User: The target is a tail assembly protein from unclassified Aliceevansviridae, possibly just one domain of it: MAKPLVYKGLTLITTVRSVQEMNKFEERVLEIQQELEQDQSLIFESINKTREEQLKFLRAIALKPEAVDEIDIRDLQEIVSVTELLLMGFDKKQAELMYKESLKAQVEEENPKA

The starting nanobody is: QVQLQESGGGLVQTGGSLRLSCKASGRTFILFIVAWSRQAPGKQREFVASIRVYTGRTYYSGSVKGRFTVSRDNAKETVYLQMNDLKPEDSAVYYCAADPFFGRVGGAENYLYWGRGTQVTVSS

A model of the two together, with the target as the first chain:
Amino acid sequence: MAKPLVYKGLTLITTVRSVQEMNKFEERVLEIQQELEQDQSLIFESINKTREEQLKFLRAIALKPEAVDEIDIRDLQEIVSVTELLLMGFDKKQAELMYKESLKAQVEEENPKA
Amino acid sequence: QVQLQESGGGLVQTGGSLRLSCKASGRTFILFIVAWSRQAPGKQREFVASIRVYTGRTYYSGSVKGRFTVSRDNAKETVYLQMNDLKPEDSAVYYCAADPFFGRVGGAENYLYWGRGTQVTVSS
Repeated sequence: MAKPLVYKGLTLITTVRSVQEMNKFEERVLEIQQELEQDQSLIFESINKTREEQLKFLRAIALKPEAVDEIDIRDLQEIVSVTELLLMGFDKKQAELMYKESLKAQVEEENPKA
Repeated sequence: QVQLQESGGGLVQTGGSLRLSCKASGRTFILFIVAWSRQAPGKQREFVASIRVYTGRTYYSGSVKGRFTVSRDNAKETVYLQMNDLKPEDSAVYYCAADPFFGRVGGAENYLYWGRGTQVTVSS
């Protein structure tokens, strides 16, 4: 079933091509990270490049690419992360739960006082 | 909570081989991207290789491609780095790191969990 996926106001097409776009996105992010590792002065450029790659990925798989410009910037990371899990074959509820649990783990590692 | 523990480092001759292990504790192993990074004295830490555990998809830096192979054993919750044709410039402390997601804010240090590292020394 090639049913579109709606997440936080964005309609995503989940096809073999969408998986190919995810793979390109992941490769580009690793390249950006490698450049930053070699030159720490690139930190802000790396953040901006990563955001641009996230947007490029979402535009490539969105039913209406221009709708990506209207998402809340605070939701960008969640939308990308959940989409990656959906394209790997997890259902929406599983993907959302996995993302929420990763946020709790991150907060606990950075603020372990409880 | 996830703990990562590297092992398998040591001293080896140029041209030799070593296999590093990264054992992850915790139920979330299958969700991780597990990366190997390395840092030589006085140098910046650099990406070596990674694997998306669920799919088995691997990624390599250009400096190690063709010589190093990353793999996984899901039953043991362990990721391996097979290092062949080692060179003195491969000498470093090797770290494993893990995160469930690519693209988490723009830096190589953004992995959620880190191991303590294992030393690899390649002698002439």

Where do they meet?

Advisor: On a mostly helical surface. All structures and binding effects here are a model's predictions, untested by any assay. Numbering runs sequentially along each chain, not by an antibody scheme.

In the binder's CDR2 loop, Arg52 forms salt bridges with target Glu26 and Glu84, and Arg57 with target Glu27. In CDR3, Phe101 lies against target Ser81, Leu85, Tyr99 and Ser102, while Phe102 covers target Glu26 and Leu30.

User: What does swapping the binder's Phe101 to Trp do?

Advisor: It gives a better predicted binder, which becomes the working design. The pose shifts, and the new ring rests on target Glu26, Val29 and Leu30, hydrogen bonding to Glu26 and Glu84. Tryptophan has a ring NH that phenylalanine lacks, which may suit this partly acidic, partly greasy patch. Binder Arg52 gives up its salt bridge to target Glu84.

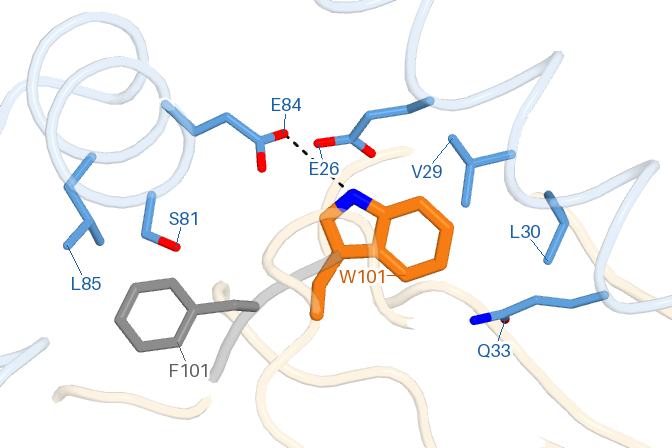
Phe101 to Trp, with the old side chain gray, the new one orange, and target residues including Glu26, Val29, Leu30 and Glu84 blue. Dashes in these pictures mark polar contacts in a single prediction; some don't hold up in repeat predictions, and the text doesn't count them.

User: What about Phe102 to Leu, Val105 to Arg and Tyr113 to Asp, all in CDR3?

Advisor: That step is strongly disfavored by the calculation. In the working design, Phe102 contacts target Ser81 and Leu85, Val105 meets target Ile47 and Thr50, and Tyr113 touches target Ala105. The variant cannot be placed reliably, so its contacts are unknown. Removing rings and adding charges could spoil that packing, but no single swap can be blamed.

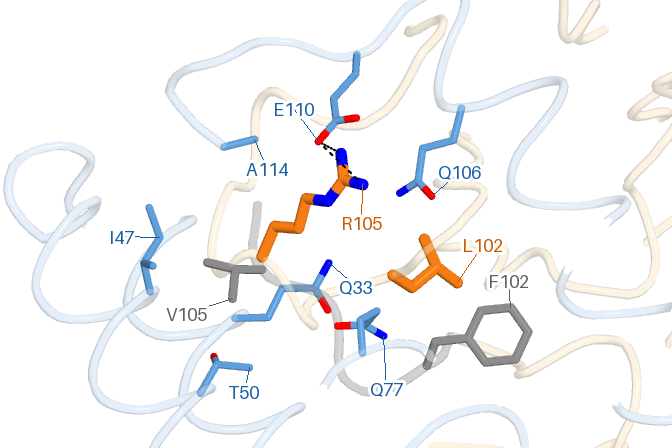
Val105 to Arg and Phe102 to Leu, with target residues including Ile47, Thr50 and Gln77.

User: And Trp101 to Phe with Arg104 to Phe, in the same loop?

Advisor: The pair is expected to hurt badly, so Trp101 and Arg104 stay. Phenylalanine cannot reproduce the tryptophan's side-chain hydrogen bonds. Arg104 bonds to target Gln33 through its backbone, and with no dependable pose for the variant, the fate of that bond is unclear.

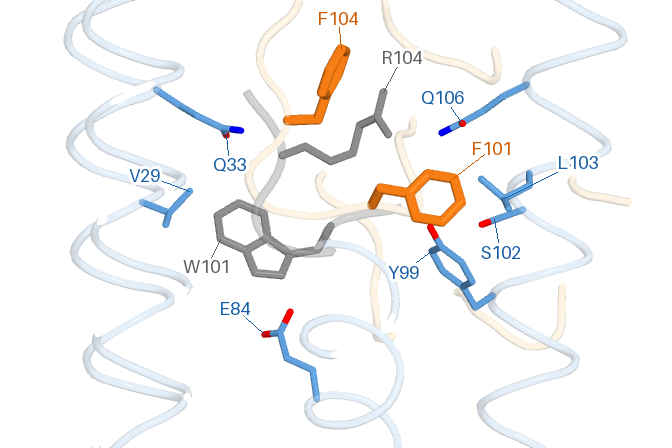
Trp101 to Phe and Arg104 to Phe, laid onto the earlier pose, with target residues including Val29, Gln33 and Glu84.

User: How does Arg57 to Gln in CDR2 fare?

Advisor: It makes a far poorer predicted binder and is dropped. Arg57 forms a salt bridge with target Glu27, which neutral glutamine cannot do. No trustworthy pose emerges, but this lone swap suggests that arginine's charge or reach matters here.

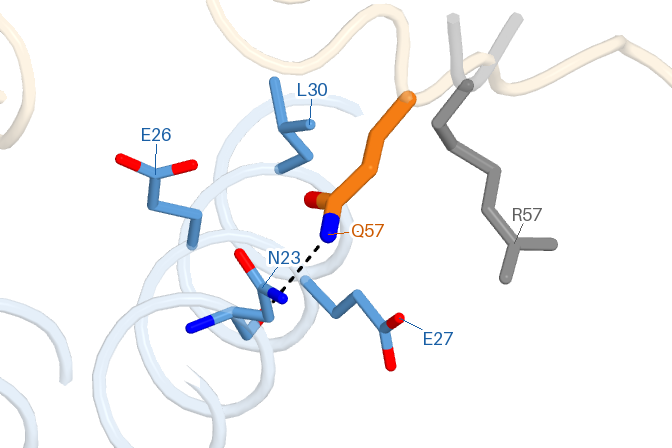
Arg57 to Gln, with target Asn23, Glu26, Glu27 and Leu30.

User: Suppose CDR3 takes Trp101 to Phe, Gly107 to Arg and Ala108 to Val?

Advisor: This is computed to be highly favorable, and all three enter the working design. Phe101 loses the tryptophan's hydrogen bonds but stays on target Glu26, Val29 and Leu30. Where Gly107 only grazes the target, Arg107 reaches target Gln40 and Ile43. Val108 loses alanine's backbone bond to target Glu37. Elsewhere, binder Gly103 gains a backbone hydrogen bond to target Gln54, and binder Arg104 settles against target Gln77.

The loop may simply sit better overall. Since Trp101 to Phe also appears in a losing step, the accompanying swaps seem to matter, though none is isolated.

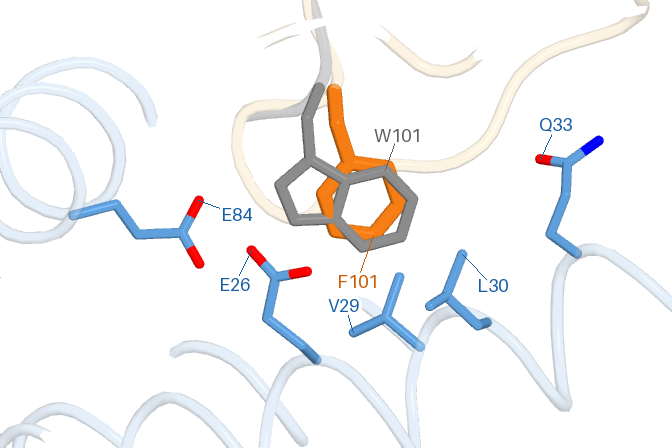
Trp101 to Phe, with target Glu26, Val29, Leu30, Gln33 and Glu84.

User: What happens with Tyr59 to Asn in CDR2?

Advisor: It is computed to be about neutral, and Tyr59 stays. Both residues lie against target Gln34, and asparagine adds hydrogen bonds to that residue's backbone and to target Glu37. These may only repay the cost of losing the ring and pulling polar groups out of water.

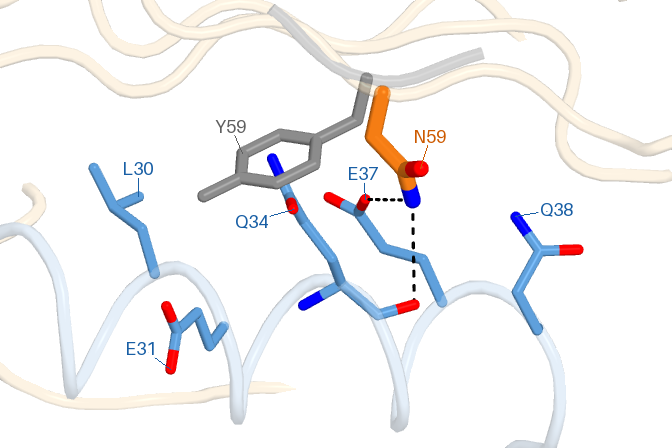
Tyr59 to Asn, with target residues including Gln34, Glu37 and Gln38.

User: What of Pro100 to Leu, Val105 to Asn and Leu112 to Ile in CDR3?

Advisor: Together they are expected to hurt a great deal, and none is kept. Val105 nestles among target Ile32, Gln33, Leu36, Ser46 and Ile47, whereas asparagine only skims that area. Binder position 100 remains marginal, and position 112 moves from target Gln106 to Ser102 and Ala105. A polar amide in a largely hydrophobic patch is a plausible cause, though the other swaps may contribute.

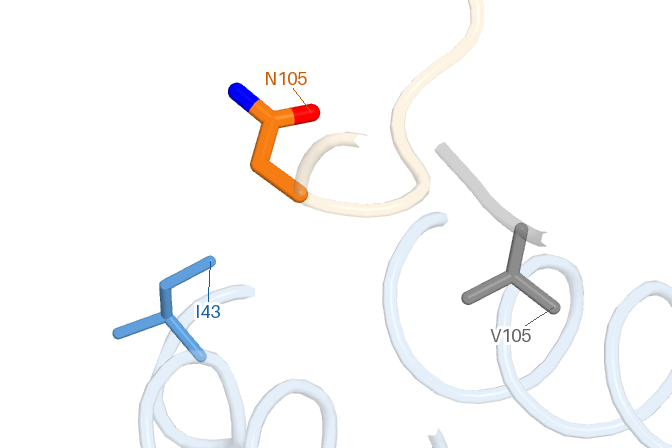
Val105 to Asn, with the old binder laid onto the new pose and target Ile43 drawn.

User: And Val105 to Trp with Glu109 to Tyr, also in CDR3?

Advisor: The calculation strongly disfavors them, leaving the working design unchanged. Trp105 contacts target Thr50 instead of valine's patch, while Tyr109 finds target Glu37 and Gln40, where glutamate has no steady partner. The pose shifts, taking binder Phe101 off target Glu26 and Val29. Tryptophan may be too bulky for the space valine fills.

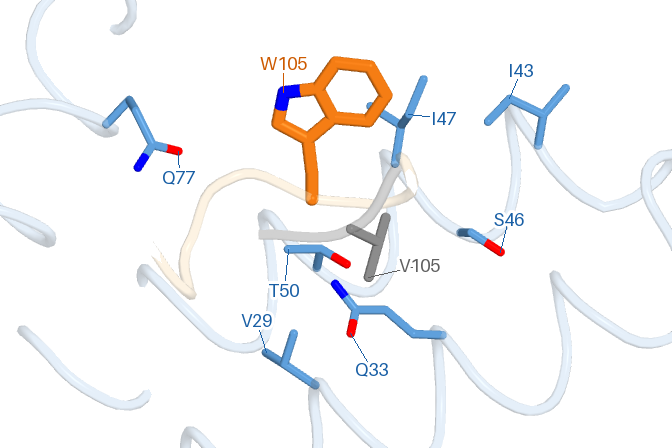
Val105 to Trp, with target residues including Gln33, Ser46, Ile47 and Thr50.

User: How about Ile33 to Trp in CDR1 and Tyr111 to Phe in CDR3?

Advisor: The result is a much poorer predicted binder and is set aside. Binder Ile33 only brushes target Leu30 and Gln33, as Tyr111 does target Gln33 and Glu37. The variant has no reliable pose, and such light contacts do not explain the loss. Crowding or the missing hydroxyl might disturb the loops.

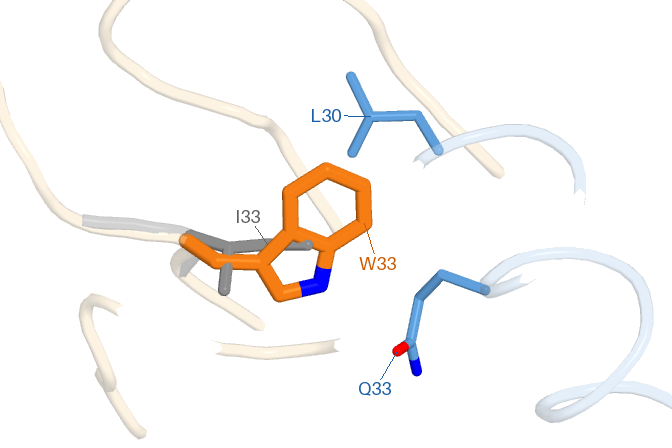
Ile33 to Trp, laid onto the earlier pose, with target Leu30 and Gln33.

User: What follows from Thr28 to Phe and Leu31 to Trp in CDR1, plus Tyr111 to Asn?

Advisor: That step is computed to be very unfavorable and is not carried forward. Phe28 gains a contact with target Glu101, Trp31 keeps target Met98 while trading Leu85 for Phe90, and Asn111 has no steady partner. The pose shifts, and binder Arg52 and Tyr54 lose target Leu30 and Met22, respectively. The new aromatic contacts apparently fail to offset the disruption.

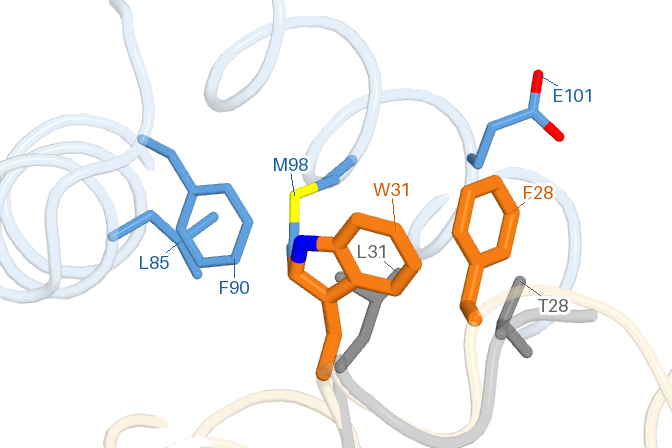
Leu31 to Trp and Thr28 to Phe, with the old binder laid onto the new pose, beside target Leu85, Phe90, Met98 and Glu101.

User: And the binder's Tyr111 to His alone?

Advisor: It is expected to hurt severely, so tyrosine stays. The variant cannot be positioned with confidence, and tyrosine's faint contact with target Gln33 and Glu37 hardly accounts for that. Phe, Asn and His here all occur in much poorer predicted binders, so the whole phenol group may support the loop's shape, although only His is tried alone.

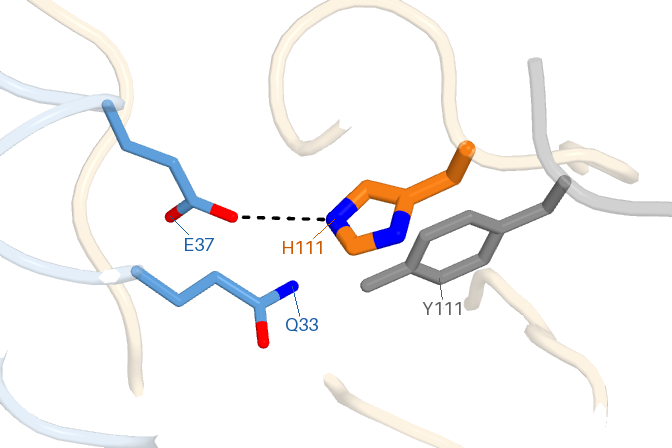
Tyr111 to His, with target Gln33 and Glu37.

User: What about Tyr54 to Ser in CDR2 with Phe102 to Lys in CDR3?

Advisor: They give a far poorer predicted binder and are discarded. Tyr54 rests on target Met22 and Met88, while little serine makes no lasting contact. Phe102 lies against target Ser81, Tyr99 and Ser102, but in a shifted pose lysine goes to target Met22, Asn23 and Glu26. Both rings plausibly supply broad packing surfaces that hold the binder's orientation.

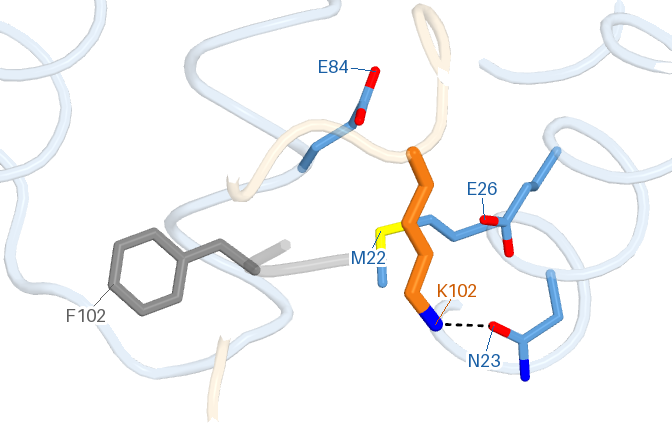
Phe102 to Lys, with the old binder laid onto the new pose, beside target Met22, Asn23, Glu26 and Glu84.

User: How do Gly103 to Arg and Asn110 to Asp in CDR3 compare?

Advisor: They are computed to be unfavorable, and the working design stands. Glycine's backbone bond to target Gln54 gives way to an arginine contact with target Ser102, and the pose moves. Binder position 110 has no steady contact either way. Glycine's small size or flexibility may let the backbone approach the target.

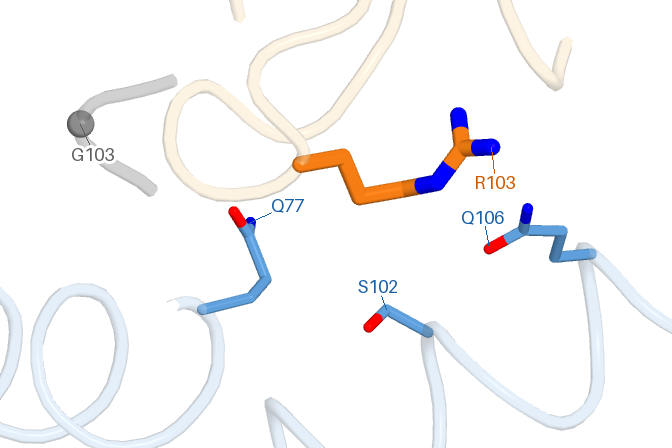
Gly103 to Arg, with the old binder laid onto the new pose, beside target Gln77, Ser102 and Gln106.

User: And Ile30 to Leu in CDR1 with Tyr59 to Met in CDR2?

Advisor: The pair is favored by the calculation and joins the working design. Met59 keeps tyrosine's contact with target Gln34 and extends to target Leu30 and Gln33, while binder Arg57 gains a hydrogen bond to target Gln34. Binder position 30 leaves target Phe90 and only grazes Met88. Flexible methionine may follow the helix more closely, but the two swaps are not separated.

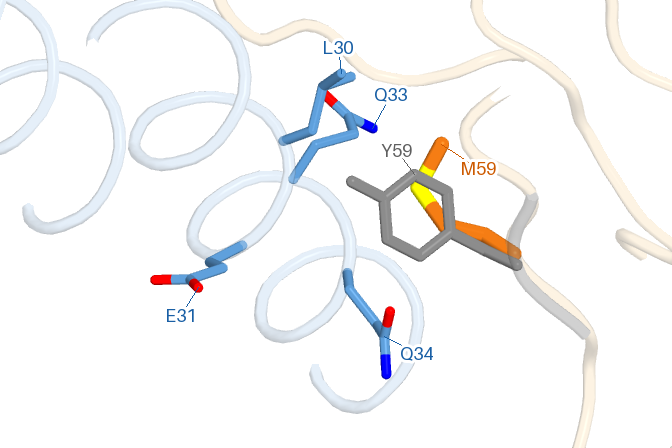
Tyr59 to Met, with target Leu30, Glu31, Gln33 and Gln34.

User: What if the binder takes Met59 to Tyr, Arg104 to Phe and Asn110 to Glu?

Advisor: That is expected to hurt greatly, and nothing is adopted. Tyr59 lacks methionine's contact with target Gln33, position 104 moves from target Gln77 to Thr50, and position 110 still has no steady partner. Binder Arg57 also loses target Leu30 and Gln34. Arg104 to Phe now features in two large predicted losses, which casts suspicion on it without isolating it.

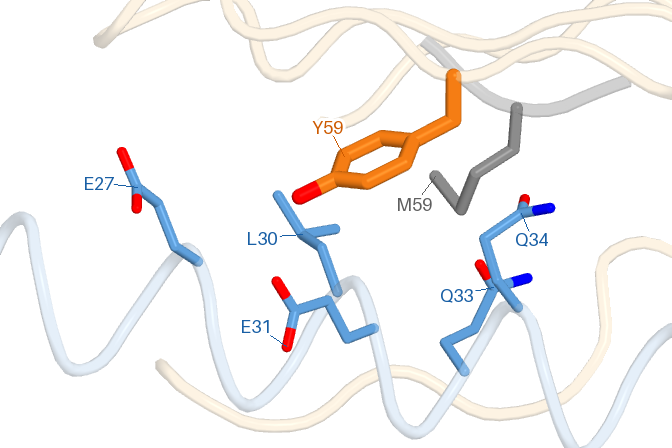
Met59 to Tyr, with target Glu27, Leu30, Glu31, Gln33 and Gln34.

User: What does Phe101 to Tyr in CDR3 do?

Advisor: It is heavily disfavored by the calculation, so Phe101 stays. Both rings contact target Glu26, Val29 and Leu30, leaving the result unexplained by contacts. Perhaps the hydroxyl at the ring's tip is buried without a partner. Size or polarity alone is an unlikely reason, since tryptophan is favored here in the starting design.

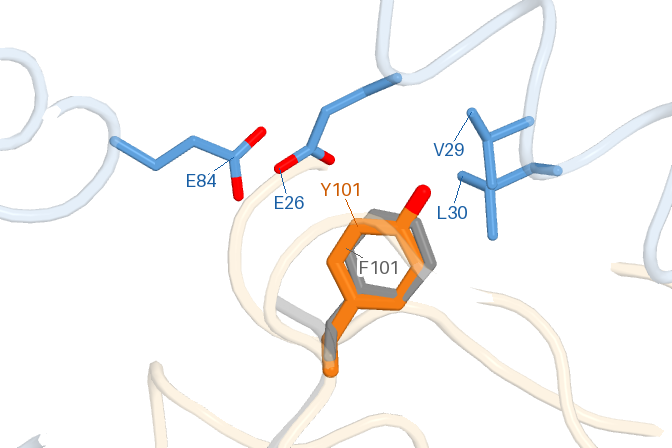
Phe101 to Tyr, with target Glu26, Val29, Leu30 and Glu84.

User: Which design comes out best overall?

Advisor: The one carrying Ile30 to Leu, Tyr59 to Met, Gly107 to Arg and Ala108 to Val. It is a far better predicted binder than the start, with a confidently modelled interface: QVQLQESGGGLVQTGGSLRLSCKASGRTFLLFIVAWSRQAPGKQREFVASIRVYTGRTMYSGSVKGRFTVSRDNAKETVYLQMNDLKPEDSAVYYCAADPFFGRVGRVENYLYWGRGTQVTVSS

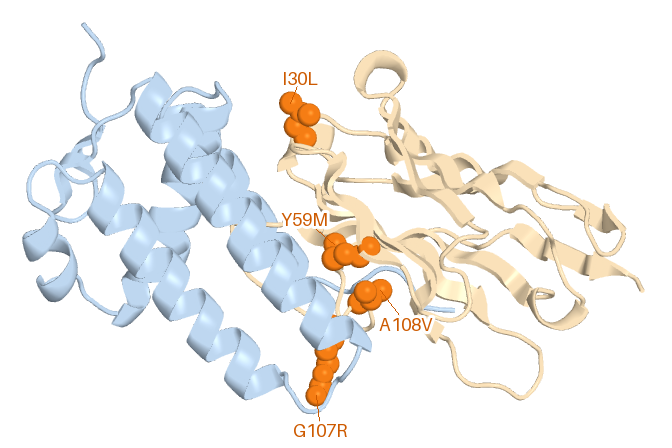
The whole final complex, with the target pale blue, the binder pale orange and side chains that differ from the start as orange spheres.

User: What does this target want from a binder?

Advisor: The predictions favor positive charge facing target Glu26 and Glu27, supplied by binder Arg52 and Arg57. They favor rings along the helices: Tyr54 on target Met22 and Met88, Phe101 on target Val29 and Leu30, and Phe102 on target Ser81 and Tyr99. Compact, hydrophobic Val105 suits the patch around target Ile32, Leu36 and Ile47, and Gly103 offers its backbone to target Gln54. Long side chains extend the interface, with Met59 along target Gln33 and Gln34, and Arg107 at target Gln40 and Ile43. Much of this is inferred from contacts and combined swaps.

The clearest things to avoid in the binder, each disfavored alone, are Gln57, Tyr101 and His111. Combined steps also argue against polar or bulky residues at 105, Phe at 104, and replacing Gly103 or the rings at 54 and 102. The predictions favor keeping Tyr111 too, however lightly it meets the target.